Q: The target is a PapG chaperone-binding domain-containing protein from Serratia.

Target sequence: MPGGAQCVAPEVSQNICDIRKRLIELNHGRLRAEEINGNAATAQLTVVCTMPFTVPVMSADRSGDLYFNGGKQFRSELKINGVDIGTGLVVKTNSAGTPLTLTSTLAGYDGSVGEFQGSKIIIVSLP

Starting minibinder: SDRERARRALALMPPSTVRNVREVVREIEGDPRIVRQFWRELLPYVEDEVRAGRPGIFAASVVKPRRSVLSAEEEARERAARLQ

Predicted structure:
Amino acid sequence: MPGGAQCVAPEVSQNICDIRKRLIELNHGRLRAEEINGNAATAQLTVVCTMPFTVPVMSADRSGDLYFNGGKQFRSELKINGVDIGTGLVVKTNSAGTPLTLTSTLAGYDGSVGEFQGSKIIIVSLP
Amino acid sequence: SDRERARRALALMPPSTVRNVREVVREIEGDPRIVRQFWRELLPYVEDEVRAGRPGIFAASVVKPRRSVLSAEEEARERAARLQ
Repeated sequence: MPGGAQCVAPEVSQNICDIRKRLIELNHGRLRAEEINGNAATAQLTVVCTMPFTVPVMSADRSGDLYFNGGKQFRSELKINGVDIGTGLVVKTNSAGTPLTLTSTLAGYDGSVGEFQGSKIIIVSLP
Repeated sequence: SDRERARRALALMPPSTVRNVREVVREIEGDPRIVRQFWRELLPYVEDEVRAGRPGIFAASVVKPRRSVLSAEEEARERAARLQ
């Protein structure tokens, strides 16, 4: 019944956490200008660890905003389970994985047309 | 350079994390702007973790919102096609 030595030493050195998908696309579709601000798209982000574990999930640059086309206005505001990814959240998970809802909400539309590009990193860090 | 930045970041991460990051890069390597942004975001984070003596990072993923805003010409073309 004493699992302390086994739980402490091997779990710390051998526990591996991951995000199930390497690239997560959020498709807003083709939009008219008046449909842009407030438009939201969702995707699933699943965090998995080889053993039960609690890990923080956040953006690498600690910002919740993804600015399009190198600008400073038109952006996606990114949240996981309603929490800004710059703030992040702590996730309890295991080998089955824990699905989280990633939401992209468009804001600050600047009148541009065409396809818009941008990316952001979400990380799973050690506690 | 981007390659130097990548090499520095990879040297600071544990092997399982390196495998994860290489898989991420493979998914985005068709777009050099995204690859550049990826390393510009990741390297400072990893360096800060090492500087602080923290254990670092398990994994990363890239989030890419996709959208297209129709021009007035494209809207007119689509509207006309629906009436045909």

A: The structures and every effect on binding described here are computed, not measured in an experiment.

Q: The first step puts valine in place of Lys64, a binder strand residue that packs against the target's Leu23 and forms backbone hydrogen bonds with its Ile24 and Leu26. What happens to predicted binding?

A: It increases, and this variant becomes the current lead. Valine keeps the same contacts, so they alone don't explain the gain. Its branched, nonpolar side chain favors strand geometry and may suit the neighboring leucine better than a flexible, charged lysine.

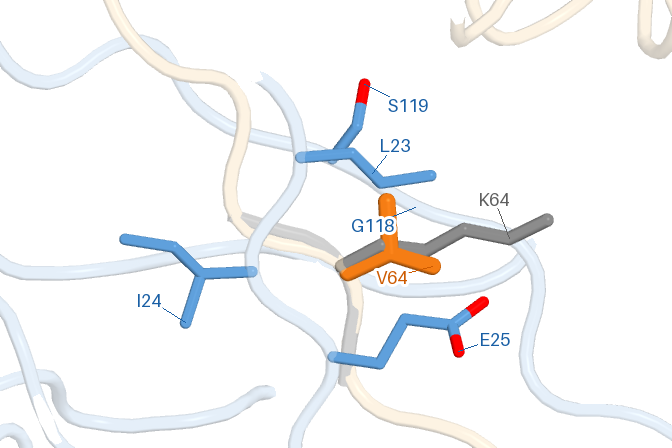
Valine in place of binder Lys64 near target Leu23, Ile24 and Glu25, with the old side chain gray, the new one orange and target residues blue. In every panel, a dashed line is a polar contact in that particular model; a bond that most other predictions lack is treated as absent in the text.

Q: Further along the strand, Arg67 rests against the target's His28 and Gly29 and pairs with its Phe116 backbone. Does glutamine in place of Arg67 leave predicted affinity intact?

A: Yes, it is essentially intact, and the current lead stays. Glutamine keeps the backbone pairing and hydrogen-bonds to the target's Asn27 and the backbone of its His28 and Gly29. The positive charge seems dispensable here.

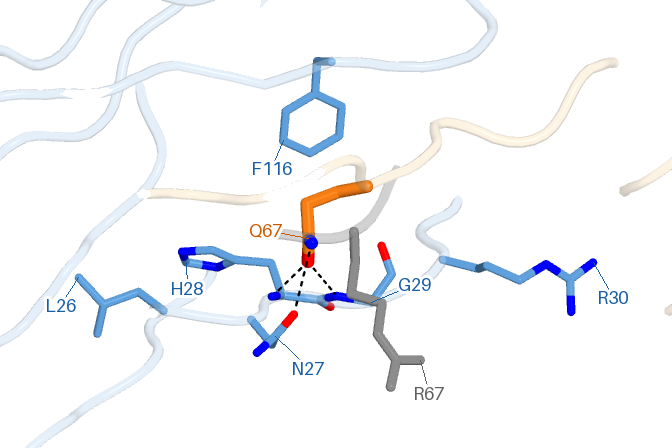
Glutamine in place of binder Arg67, with target Asn27, His28, Gly29 and Phe116.

Q: Ser16, in the binder's second helix, hydrogen-bonds to the target's Asn15. Leucine in place of Ser16: keep or toss?

A: Toss; predicted binding worsens sharply. The variant has no reliable bound arrangement, so its contacts are unknown. Leucine cannot make serine's side-chain hydrogen bond and may be too bulky for this spot.

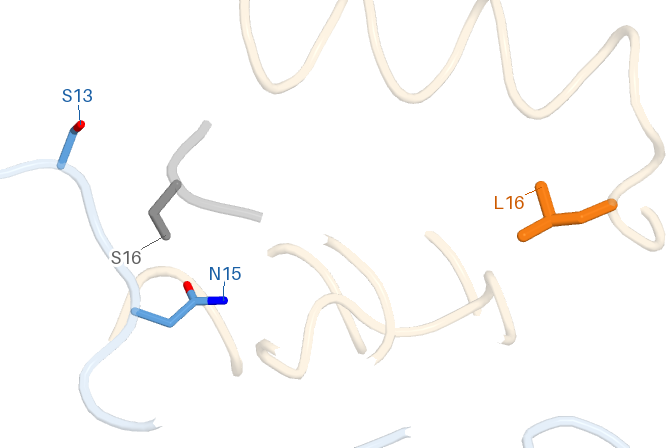
Leucine in place of binder Ser16, overlaid on the earlier design's pose near target Ser13 and Asn15.

Q: In the binder's third helix, Phe38 lies against the target's Ile121. How would you summarize the effect of histidine in place of Phe38?

A: Greatly reduced binding is predicted, so the edit is dropped. Histidine still meets Ile121, but binder Val24, Arg33 and Ile34 lose contacts with the target. A smaller, polar ring probably makes a poor partner for isoleucine and may unsettle the binder's helices.

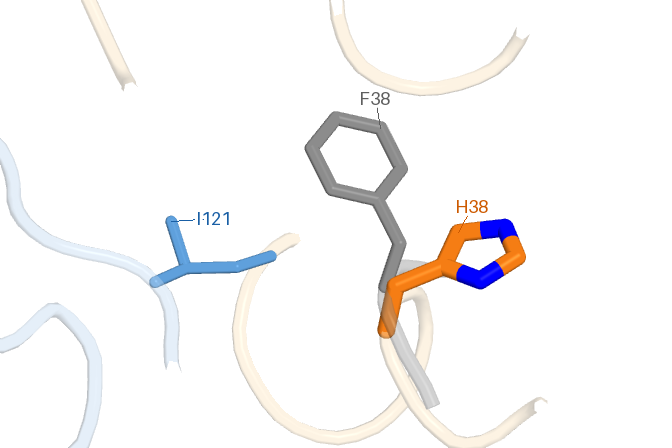
Histidine in place of binder Phe38, beside target Ile121.

Q: One helical turn on, Leu42 only grazes the same target isoleucine. Is glutamate in place of Leu42 an upgrade?

A: No, it is a large predicted downgrade and is discarded. No dependable model of the complex emerges. A plausible reading is that the leucine belongs to a nonpolar cluster with binder Phe38, where a buried charge would be costly.

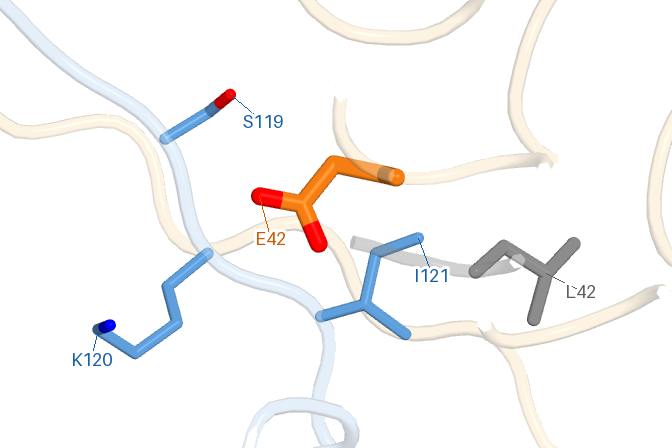
Glutamate in place of binder Leu42, with target Ser119, Lys120 and Ile121.

Q: Back on the strand, Ala60 makes only faint contact with the target's Ile19, Arg22 and Ile121 through Ile123. Does valine in place of Ala60 outperform the current lead?

A: No, it is predicted to underperform badly and is set aside. Valine's contacts are just as faint, while binder Val63 and Pro65 lose packing against the target's Leu78 and Phe68, respectively. The extra bulk may keep the strand from seating fully, though the local contacts don't show why.

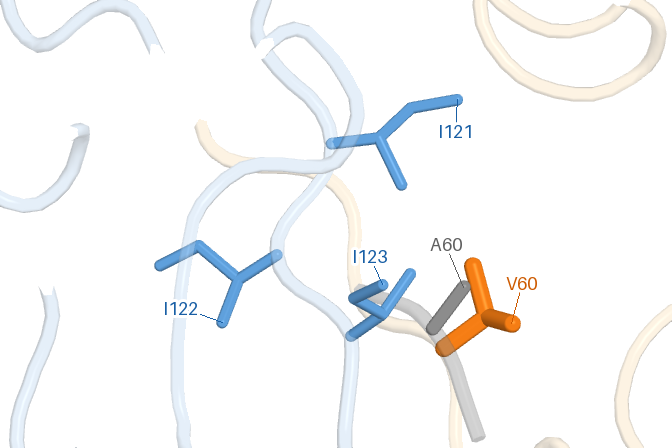
Valine in place of binder Ala60, with target Ile121, Ile122 and Ile123.

Q: The binder's Glu41 packs against the target's Lys120 and Ile121, hydrogen-bonds to the latter's backbone, and sits near the like charge of its Asp61. What happens with leucine in place of Glu41?

A: Predicted binding stays put, as does the current lead. Leucine touches all of those residues, removing the charge repulsion but also the hydrogen bond. The benefit and the cost may cancel.

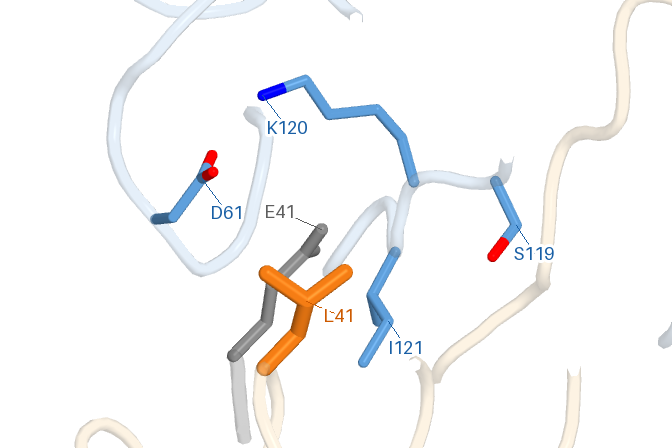
Leucine in place of binder Glu41, with target Asp61, Lys120 and Ile121.

Q: The strand residue Ser61 touches the target's Ile19 and Arg22, hydrogen-bonds to its Lys21 backbone and pairs with its Ile122 backbone. Does affinity survive tyrosine in place of Ser61?

A: No, predicted affinity drops, and serine stays. Tyrosine packs against the target's Leu23 and Ser119 through Ile121, and its backbone now pairs with target Arg22 and Ile24. Serine's bonds are gone, which suggests that the large ring shifts the strand.

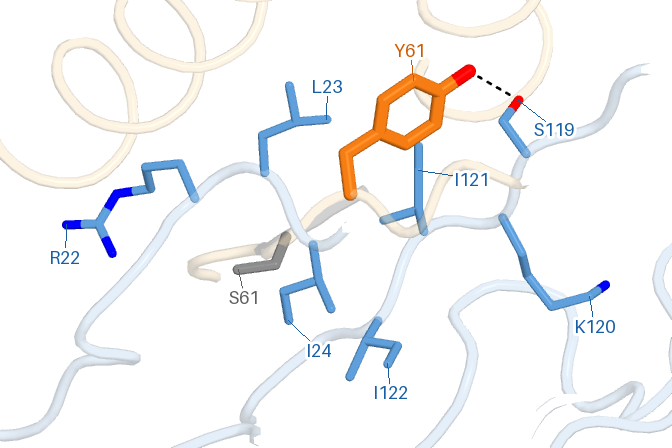
Tyrosine in place of binder Ser61, with target Arg22 to Ile24 and Ser119 to Ile122.

Q: Starting again from that serine and its hydrogen bonds, is leucine in place of Ser61 one to keep or toss?

A: Toss; modelled binding worsens. Leucine merely brushes the target's Arg22, Ile24, Lys120 and Ile121. As with tyrosine, serine's bonds vanish and binder Val63 loses contact with target Leu78, so this site appears to prefer a small hydrogen-bonding side chain.

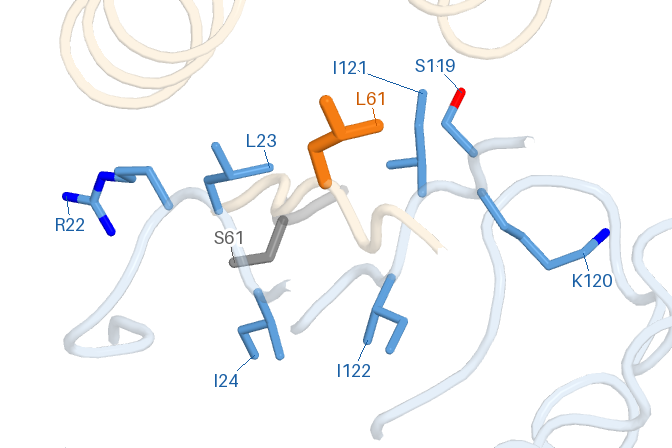
Leucine in place of binder Ser61, with target Arg22, Ile24, Lys120 and Ile121.

Q: In the loop leading into the strand, Ile57 packs against the target's Leu126 and shares a backbone hydrogen bond with it. What is the consequence of asparagine in place of Ile57?

A: Enhanced binding is predicted, and this becomes the current lead, with Val64 carried along. The contacts are unchanged and offer no explanation. Asparagine often suits turns and tolerates solvent, so it may ease the loop's approach to the strand.

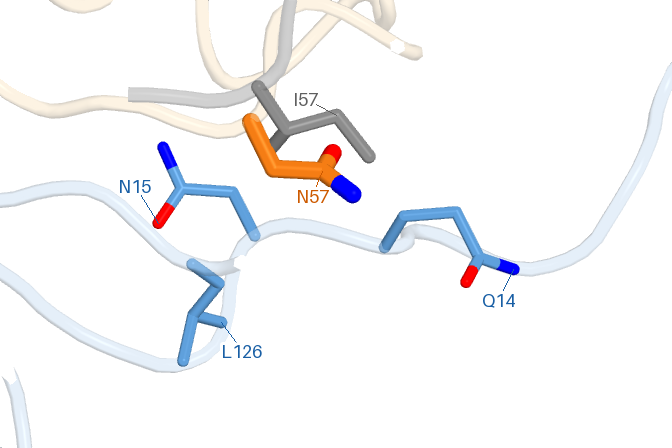
Asparagine in place of binder Ile57, with target Gln14, Asn15 and Leu126.

Q: Next door, the binder's Phe58 lies across the target's Ile123 and Ser125. Is leucine in place of Phe58 an upgrade?

A: No, it is a predicted downgrade, so phenylalanine remains. Leucine reaches Ser125 but not Ile123, and binder Leu42 loses its packing on target Ile121. The broad ring likely covers nonpolar surface that leucine cannot.

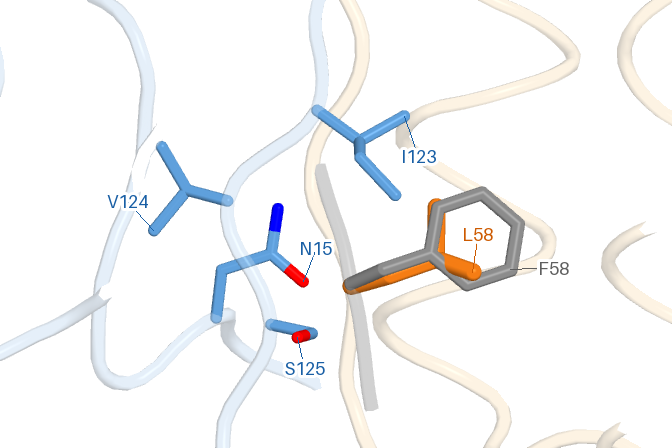
Leucine in place of binder Phe58, with target Ile123, Val124 and Ser125.

Q: In the binder's final helix, Arg79 has only slight contact with the target's Arg32. Does aspartate in place of Arg79 beat the current lead?

A: No, they are predicted to perform alike, and the edit is not kept. Aspartate forms a salt bridge with Arg32, as does binder Glu78, while binder Arg67 loses its backbone bond to target Phe116. Salt bridges at the rim may add little because water competes for the charges.

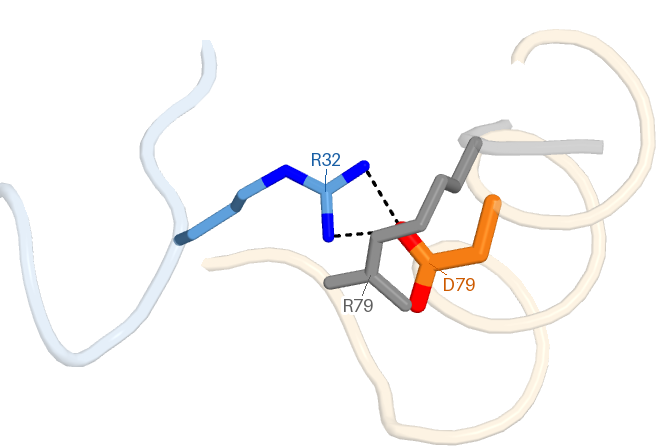
Aspartate in place of binder Arg79, beside target Arg32.

Q: In that helix, Glu75 leans on the target's Arg32 and sits near its similarly charged Glu34. What happens with phenylalanine in place of Glu75?

A: Computed binding holds steady, so the current lead stands. The ring packs against Arg32 and the repulsion is gone, which suggests that the repulsion costs little.

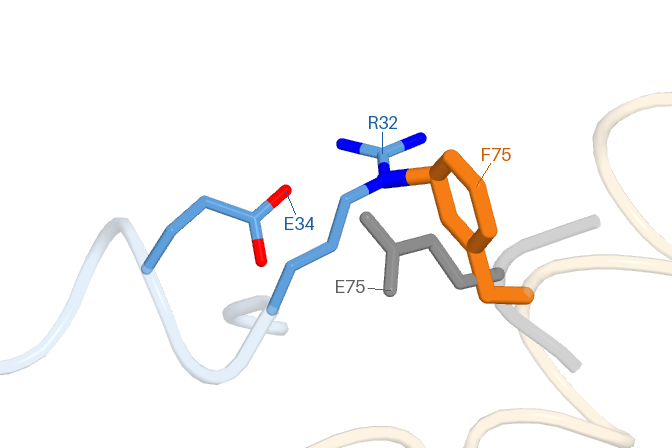
Phenylalanine in place of binder Glu75, with target Arg32 and Glu34.

Q: On the strand, Ala59 touches the target's Asp18 and pairs with its Val124 backbone. Does leucine in place of Ala59 preserve affinity?

A: Yes, predicted affinity is about the same, and alanine is retained. Leucine keeps those contacts and adds the target's Cys17, Ile19, Val124 and Leu126 as packing partners. Binder Phe58, Ser61 and Val64 each lose some packing, however, perhaps offsetting the gain.

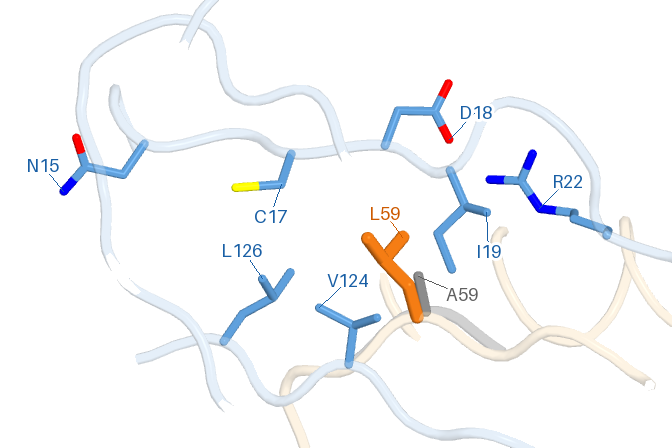
Leucine in place of binder Ala59, with target Cys17, Asp18, Ile19, Val124 and Leu126.

Q: Arg33, in the binder's third helix, hardly reaches the target's Gln117. Histidine in place of Arg33: keep or toss?

A: Either, since predicted binding is unaffected; the current lead keeps arginine. Histidine settles against Gln117, while binder Arg67 gives up its backbone bond to target Phe116. This contact seems to carry little weight.

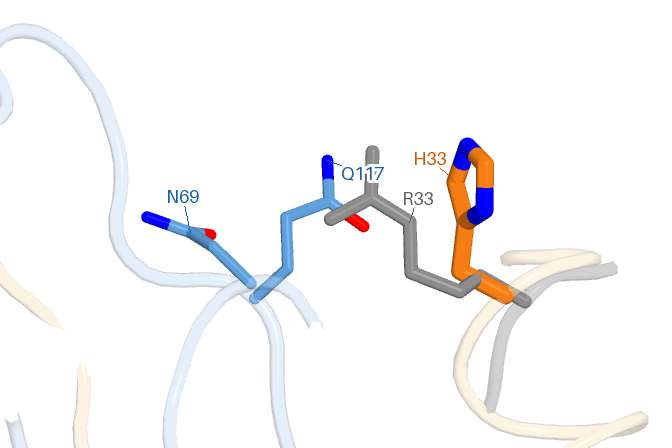
Histidine in place of binder Arg33, with target Asn69 and Gln117.

Q: Return to the binder's Glu75, beside the target's Arg32 and Glu34. What does isoleucine in place of Glu75 do?

A: Binding is unaltered in the prediction, and the edit is left out. Isoleucine packs against Arg32 as phenylalanine does, so the shape of a nonpolar side chain appears unimportant here.

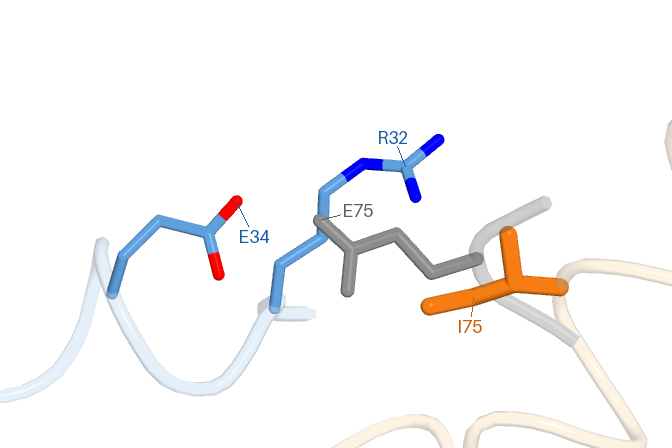
Isoleucine in place of binder Glu75, with target Arg32 and Glu34.

Q: Is asparagine in place of Glu75, with those same target neighbors, an upgrade?

A: No, it is more of a predicted sidegrade, and glutamate stays. Asparagine also rests on Arg32, and a neutral polar group seems to serve as well as a charged or nonpolar one.

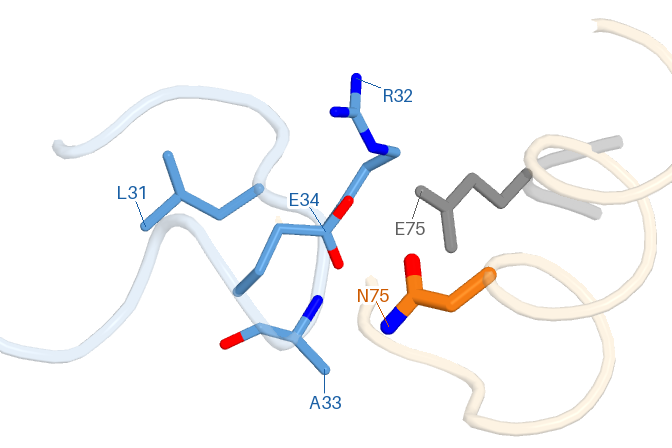
Asparagine in place of binder Glu75, with target Leu31 through Glu34.

Q: Glycine in place of Glu75 removes the side chain that leans on the target's Arg32. Does it outperform the current lead?

A: No, the two are expected to bind alike, so nothing changes. Glycine makes no lasting contact with the target. Together with the other variants here, this implies that the side chain contributes little.

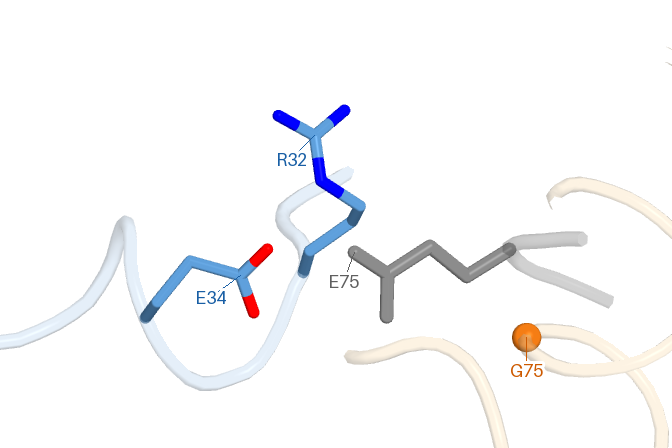
Glycine in place of binder Glu75, with target Arg32 and Glu34.

Q: Gln37, in the binder's third helix, just skims the target's Ser119. What happens with leucine in place of Gln37?

A: Predicted binding barely moves, and the edit is not adopted. Leucine lies against the target's Gly118, where a residue without a side chain probably offers little nonpolar surface to bury.

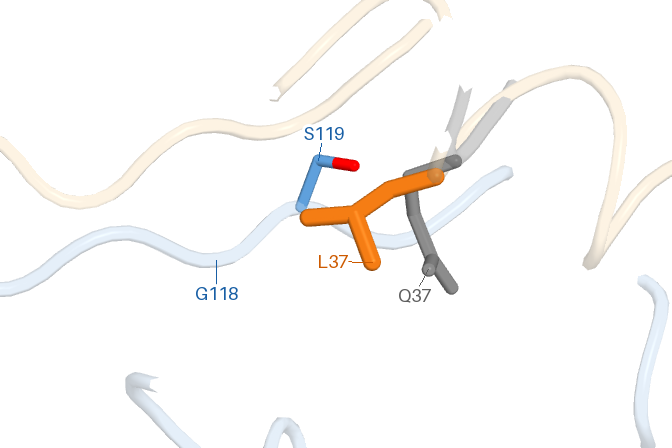
Leucine in place of binder Gln37, with target Gly118 and Ser119.

Q: Which design comes out best overall?

A: The one with valine in place of Lys64 and asparagine in place of Ile57. It is predicted to bind far better than the starting design, and its interface is modelled with confidence.

Final sequence: SDRERARRALALMPPSTVRNVREVVREIEGDPRIVRQFWRELLPYVEDEVRAGRPGNFAASVVVPRRSVLSAEEEARERAARLQ

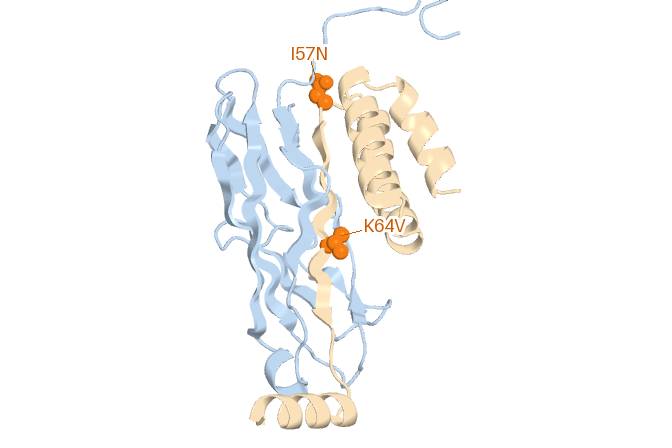
The whole final complex, with the target pale blue, the binder pale orange and the side chains that differ from the start as orange spheres.

Q: What does this target want from a binder?

A: The predictions favor an extended segment, binder residues 57 to 70, whose backbone pairs with the target's Arg22 to Leu31 stretch on one side and its Gly114 to Leu126 stretch on the other. Binder Val63 packs against target Leu78, Leu102 and Ile122, Pro65 against target Leu66 and Ser76, and Val69 against target Ile36, Tyr109 and Val113. These look like nonpolar anchors, though no step tests them.

Along that segment, the predictions favor asparagine at 57, a large aromatic ring at 58, a tiny side chain at 60, a small hydrogen-bonding one at 61 and valine at 64. In the binder's helices, they favor serine at 16 and nonpolar Phe38 and Leu42 over the target's Ile121.

Binder positions 33, 37, 41, 59, 67, 75 and 79 tolerate the edits tried, but extra contacts there bring no clear predicted gain. The things to avoid are added bulk at 16, 60 or 61, a smaller side chain at 58, and polarity or charge at 38 or 42.